# Minibinder design against a Rhodobacterales cobalamin biosynthesis protein

The target is a cobalamin biosynthesis protein from Rhodobacterales, possibly a single domain of it. Its site combines helices with neighbouring strands and loops. The binder has 79 residues, forming an N-terminal loop and three helices.

Target sequence: MSDQTVILGMGFKSDAPLFALENAARAACDTTGLVPDVIATLTSKVGHPPFIALAEKLNARIIALAPDDIRGVPTPTASQRIQALFGTGSVAEAVAIAAIPGATLQESRKVSTDNTTTATATAALALAPRKTDK

Starting design: NPDYGFSEEMNPQESYNTLLESAARRMEKGESPKEVYKEYVKRAKIVFEDFGEKYKKLYKKLLKELYKIYKKYKKKRNQ

Computed backbone of the complex, before any changes:
């Protein structure tokens, strides 16, 4: 039984297909073999049907974060555009870190690697301690 | 290319909606309309700089809508 909760944080375009989300999730998870307990994204994106389908395939519960919840979250990825949009350097990293108190980033941002010329999804992985009050 | 996945997280229309909604929300919550407007004009330039000429009309529309919101909330404060 794991002492930590595995959080998959995701950012994606509103038209991102399921295979792009799957590719990004796989890129974030494959290096460690960790399986997400939680999948997190922005409240504006949580209703995206491919994202819901991914959560179901992973048997992961969904956590949605508002822009105010991720503003100021320090991230290794330092995108000027995302900083200007949200006040953080990466959506995927920021939602992973902010989803559960005490979460720390395990895998920095990965980009979907499908064979298109334009990536549409990103993912990052964070670990949070489980609360085990005895 | 390190910017592909990042740029594709927020297409131009999503970026437009995000900036406009965020500015309006901060003004509604009581931040200075003038200071929020000035900040969001700068943020809009950064966000739209790399979308290219195809989206210049959307960028200009965003600037116009930011100004309209600023005027709306400036009037509310003066009443």
């Amino acid at each position: 039984m794991s002492d930590q909760t595995v959080i998959l944080g995701m950012g994606f375009k509103s038209d991102a297909p399921l295979f792009a989300l799957e590719n990004a999730a796989r890129a974030a998870c494959d290096t460690t073999g960790l399986v997400p307990d939680v999948i997190a994204t922005l409240t504006s994106k949580v209703g995206h049907p491919p994202f819901i389908a991914l959560a179901e395939k992973l048997n992961a519960r969904i956590i949605a974060l508002a822009p105010d919840d991720i503003r100021g979250v320090p991230t290794p990825t330092a995108s000027q555009r995302i900083q200007a949009l949200f006040g953080t350097g990466s959506v995927a990293e920021a939602v992973a870190i902010a989803a559960i108190p005490g979460a720390t980033l395990q895998e920095s941002r990965k980009v979907s690697t499908d064979n298109t010329t334009t990536a549409t999804a990103t993912a990052a992985l964070a670990l949070a301690p489980r609360k085990t009050d005895k | 290319n390190p910017d592909y996945g990042f740029s594709e997280e927020m297409n131009p229309q999503e970026s437009y909606n995000t900036l406009l909604e965020s500015a309006a929300r901060r003004m509604e919550k009581g931040e200075s309309p003038k200071e929020v407007y000035k900040e969001y004009v700068k943020r809009a330039k950064i966000v739209f700089e790399d979308f290219g000429e195809k989206y210049k009309k959307l960028y200009k529309k965003l600037l116009k809508e930011l100004y309209k919101i600023y005027k709306k909330y400036k009037k509310k404060r003066n009443q």

All structures here are modelled, and every effect comes from comparing predicted interfaces, not from measurement. Mutations are always in the binder, and each mutant is built on and compared with the working design, the best one so far.

## The N-terminal loop and adjoining helices

The first mutant combines E to V at position 8 with R to I at position 43, and predicted affinity falls. In the loop, V8 settles against target A119 and T122. In helix 2, I43 still touches target A84 but cannot make arginine's hydrogen bonds to the backbone of A84 and L85. The binder shifts, and its I46 and V47 leave target A84. The lost bonds may matter, though neither mutation is tested alone.

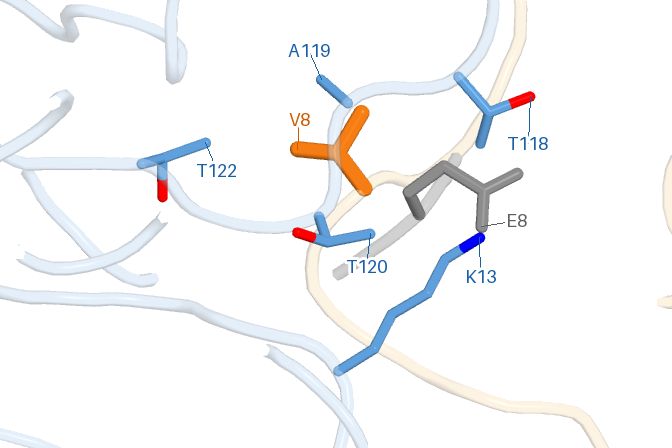
E to V at position 8 near target A119 and T122, with the old side chain gray, the new one orange and target residues blue. Only one of the repeated predictions is pictured each time, with dashes for its possible hydrogen bonds; the text follows the consensus of the predictions, so the two can differ.

F to W at position 6 leaves predicted affinity about level. The phenylalanine rests on target R81, while the larger tryptophan only grazes R81 and K13. Close aromatic packing here seems dispensable.

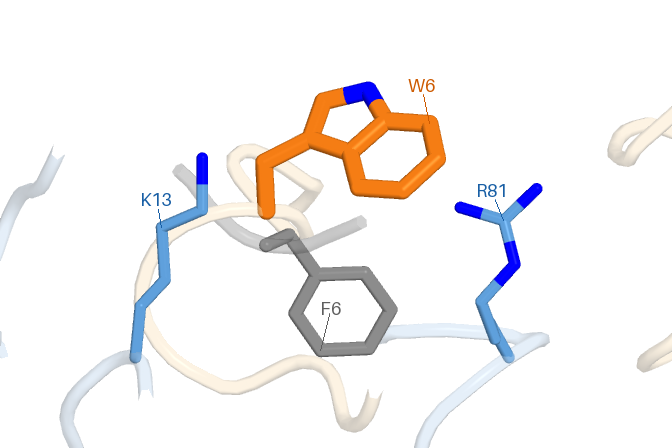
F to W at position 6 near target K13 and R81, with the old binder overlaid on the new pose.

T to F at position 18 is predicted to impair binding. This helix 1 residue keeps its contact with target L85 and F86 and now reaches P67, but binder E14 loses its hold on target S14 and K45. The ring suits a nonpolar patch chemically, yet may be too bulky for this spot.

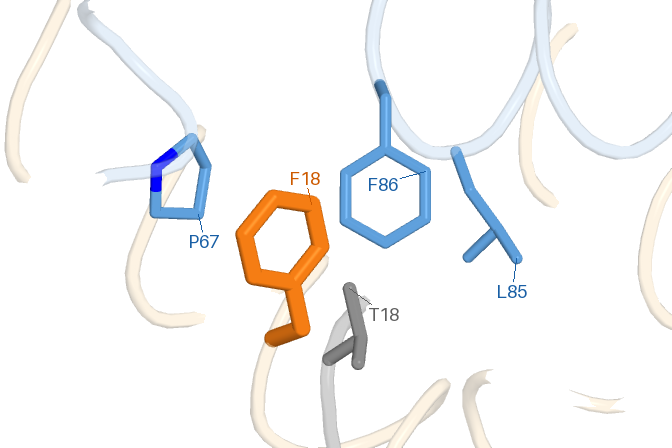
T to F at position 18, with target P67, L85 and F86.

With G to Y at position 5 and E to Q at position 14, predicted affinity hardly moves. Neither residue at loop position 5 has a steady contact. Q14 gives up glutamate's salt bridge to target K45 and hydrogen bonds to target S14, suggesting that these are not essential.

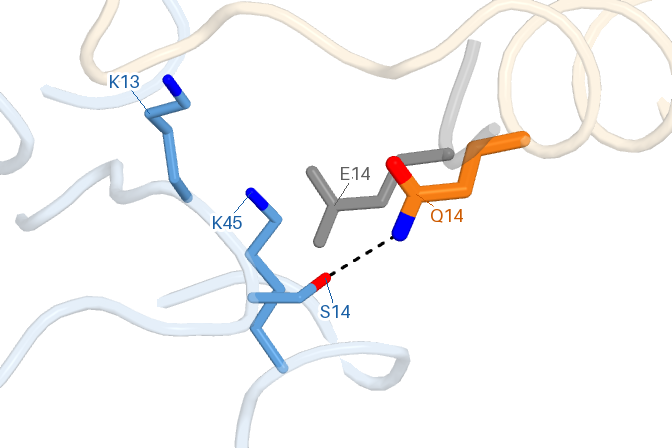
E to Q at position 14, with target K13, S14 and K45.

## Around the target helix from Q80 to F86

Pairing I to S at position 46 with V to D at position 47 makes the binder far less likely to bind, by the model. The original helix 2 residues together cover target Q80, R81, A84 and L85. No reliable pose emerges for the mutant, plausibly because polar side chains replace a hydrophobic contact surface.

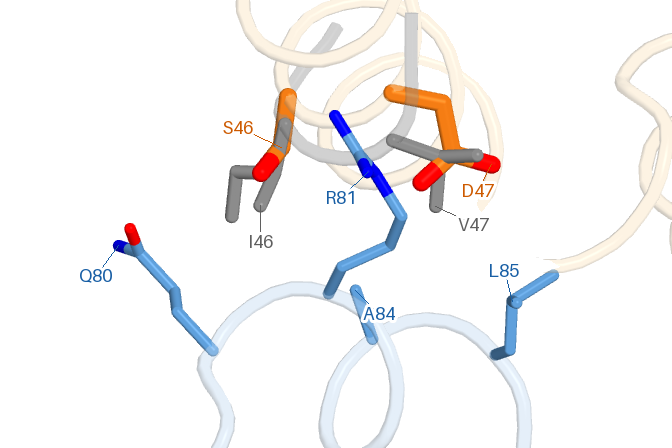
I to S at position 46 and V to D at position 47, overlaid on the earlier pose beside target Q80, R81, A84 and L85.

Predicted affinity decreases sharply for E to W at position 14 with D to V at position 50. Both acids, which pair with target K45 and R81 respectively, become hydrophobic, and the model cannot place the binder with confidence. Since glutamine is tolerated at 14, tryptophan's bulk or the loss of D50 is the likelier cause.

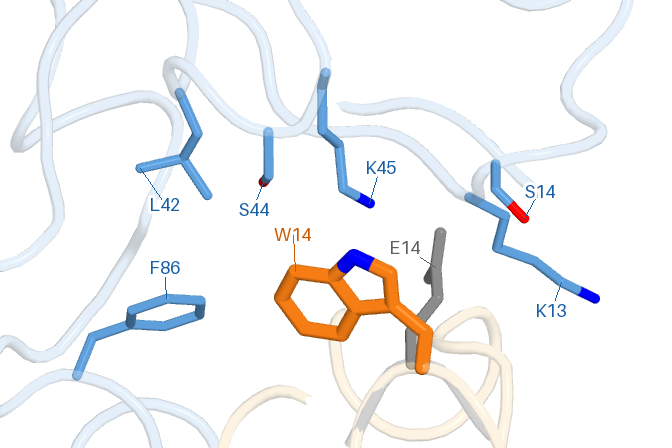
E to W at position 14, overlaid on the earlier pose near target S14, K45 and F86.

F to D at position 6, together with R to L at position 77, is predicted to improve binding. D6 only brushes target R81, and position 77, in helix 3, has no steady contact before or after. Elsewhere, binder E9 gains hydrogen bonds to the backbone of target V91 and A92, and binder S15 meets target L85. The benefit may therefore be indirect. This mutant becomes the working design.

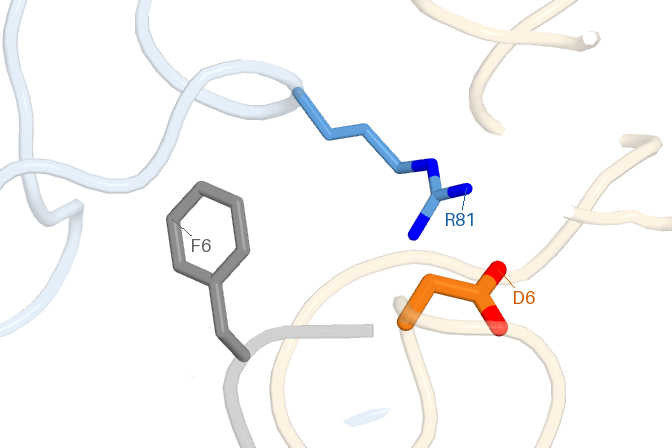
F to D at position 6 beside target R81, with the old binder overlaid on the new pose.

Y to L at position 4 plus I to Y at position 46 is predicted to impair binding. Loop position 4 trades a faint contact with target R81 for one with V111. Y46 adds a hydrogen bond to target Q80 and packing on R81, but the pose moves and binder E9 loses target G11, K45 and V91. The local gains apparently do not cover that cost.

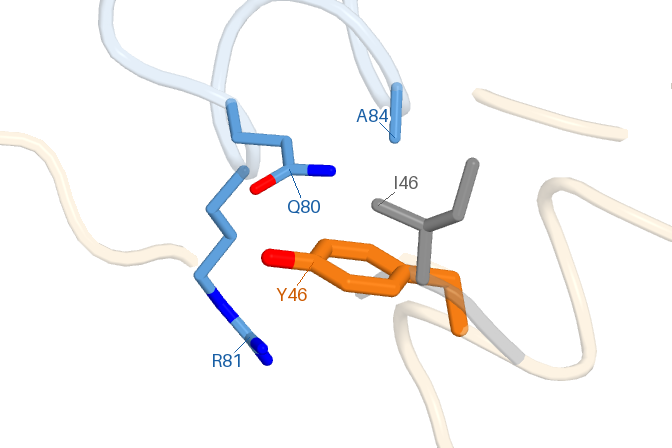
I to Y at position 46, with target Q80, R81 and A84.

For E to T at position 14 with I to L at position 46, predicted affinity falls steeply. T14 has no lasting contact, and L46 keeps target Q80 but loses A84. The binder repositions, so that its D6 reaches target R109 while its E9 is dislodged. Side-chain shape at 46 may matter, although the effect cannot be separated from that at 14.

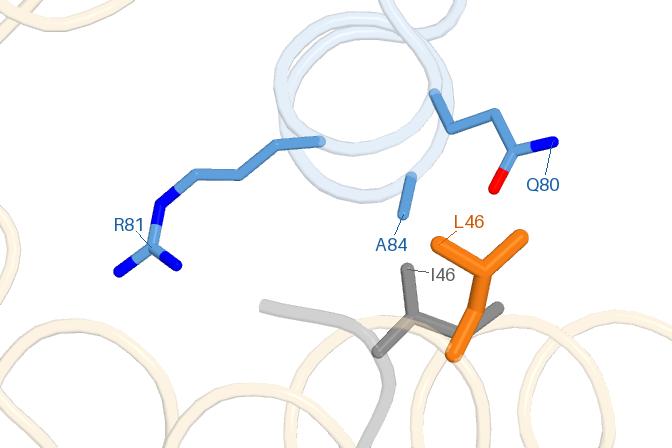
I to L at position 46, with target Q80, R81 and A84.

The mutant with L to A at position 19 and D to Y at position 50 is much less likely to bind, by the model. L19 in helix 1 leans on target L85, while D50 is only loosely in touch with target R81 in the working design. The mutant has no dependable pose, perhaps because alanine removes packing or tyrosine crowds the arginine.

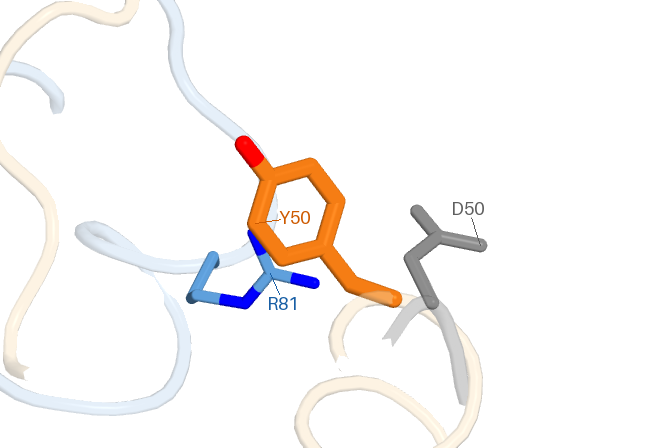
D to Y at position 50, overlaid on the earlier pose beside target R81.

Predicted affinity decreases with R to T at position 43 and F to I at position 51, both in helix 2. T43 touches target A84 without hydrogen bonding to its backbone, and I51 loses the ring's contact with target R81. As with isoleucine at 43, binder V47 comes off target A84, hinting that the arginine helps seat this helix.

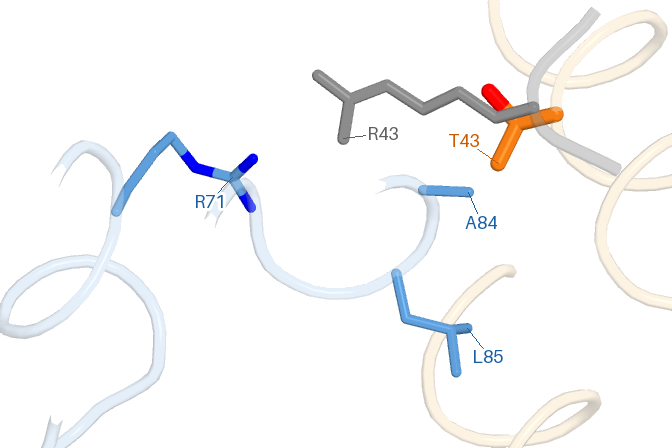
R to T at position 43, with target R71, A84 and L85.

## The loop and helices across the site

D to A at position 6 with S to P at position 15 is predicted to impair binding severely. A6 merely skims target A119 and T122, and P15 retains serine's contact with target L85. The pose changes, however, and binder E9 loses target G11, K45 and V91. Proline lacks a backbone NH and may distort helix 1.

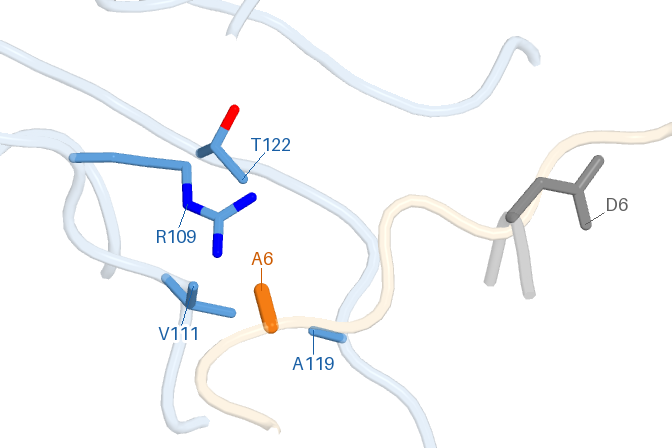
D to A at position 6 near target A119 and T122, with the old binder overlaid on the new pose.

Combining E to W at position 9 with S to R at position 15 makes binding less likely, by the model. W9 exchanges glutamate's hydrogen bonds to target V91, A92 and T122 for packing on F12, K13, A119 and T120 in a shifted pose. R15 stays on target L85 but brings a positive charge near R81. Both lost bonds and repulsion could contribute.

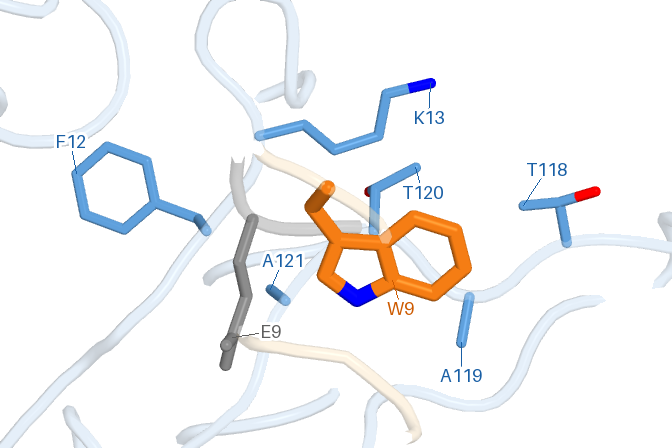
E to W at position 9 near target F12, K13, A119 and T120, with the old binder overlaid on the new pose.

Predicted affinity falls a long way for M to R at position 10 with V to A at position 47. R10 abandons methionine's contact with target L85 and F86, and A47 is scarcely in reach of R81, A84 and L85. With less nonpolar cover on this patch, the binder moves and its E9 is displaced.

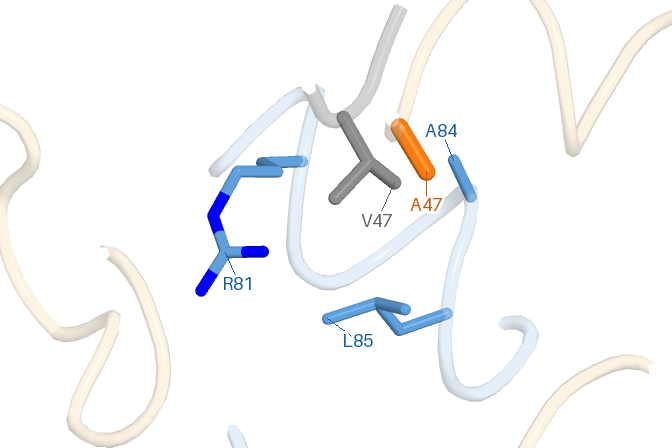
V to A at position 47, with target R81, A84 and L85.

With E to G at position 14 and I to V at position 46, predicted affinity decreases. V46 preserves the packing on target Q80 and A84, whereas G14 loses target S14 and K45. The pose shifts, again displacing binder E9. Glycine may loosen helix 1 in a way glutamine does not, but the valine could share the blame.

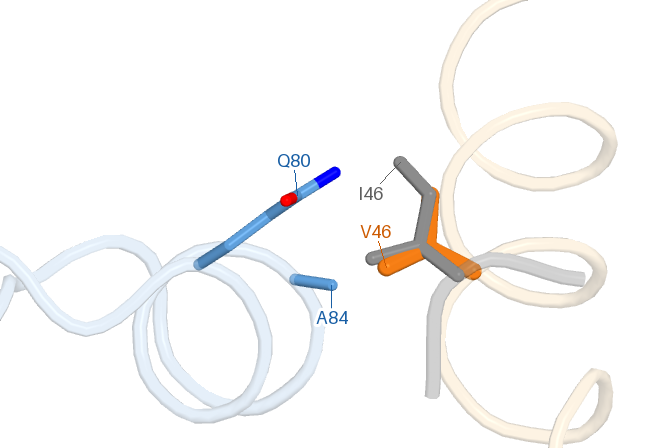
I to V at position 46, with target Q80 and A84.

S to P at position 7 is predicted to improve binding. Serine only grazes target K13 and T120, while proline lies against A119 through T122 and makes a backbone-to-backbone hydrogen bond with K13. In the new pose, binder D6 forms a salt bridge with target R109 and binder E8 meets target I82, although E9 loses earlier contacts. The rigid ring probably holds the loop in a shape that fits the target strand. The mutation is carried forward.

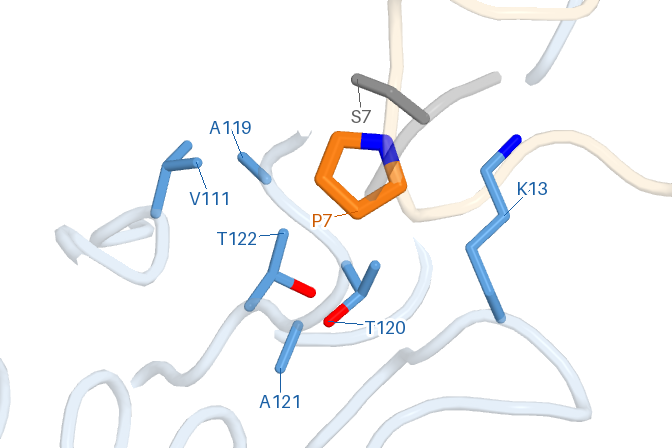
S to P at position 7, with target K13 and A119 through T122.

Predicted affinity rises with M to V at position 10 and T to I at position 18. V10 largely withdraws from target L85 and F86, while I18 stays on both. Binder D6 gains contact with target I82, and binder I46 with target R81. Isoleucine keeps threonine's branched shape without its hydroxyl, which may suit the patch better than phenylalanine's bulk, though neither mutation can be credited alone. Both are kept.

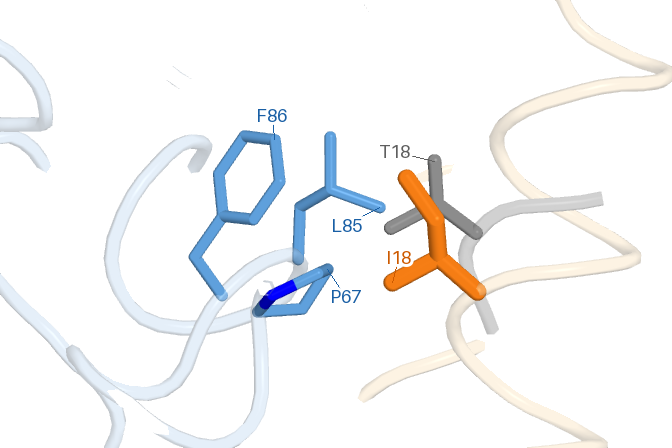
T to I at position 18, with target P67, L85 and F86.

## The resulting interface

The best design carries D6, P7, V10, I18 and L77. Its predicted binding is much stronger than the starting design's, and its interface is modelled with confidence.

Final design: NPDYGDPEEVNPQESYNILLESAARRMEKGESPKEVYKEYVKRAKIVFEDFGEKYKKLYKKLLKELYKIYKKYKKKLNQ

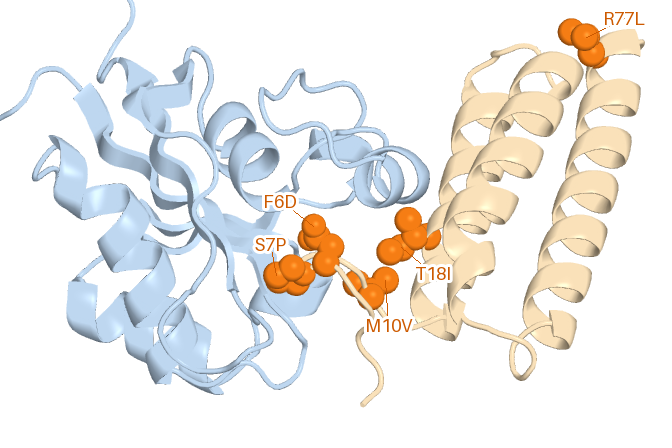
The whole final complex, with the target pale blue, the binder pale orange and side chains that differ from the start as orange spheres.

The predictions favor medium-sized aliphatic side chains against the target helix: binder I18 and L19 on target L85, with I18 also on F86, and binder I46 and V47 across target Q80, R81, A84 and L85. Arginine at binder position 43 supplies a hydrogen bond to the backbone of target A84.

In the loop, they favor proline at 7, against target K13, T120 and T122, with acids around it. Binder D6 and E8 pair with target R109, and E8 now makes the hydrogen bonds to target V91, A92 and T122 that E9 once made. Binder E9 and D50 pair with target R81.

The clearest thing to avoid is phenylalanine at 18. Evidence from paired mutations also argues against small or polar residues at 46 and 47, shortening L19 or R43, removing the acid at 50, proline or glycine within helix 1, and added positive charge near target R81.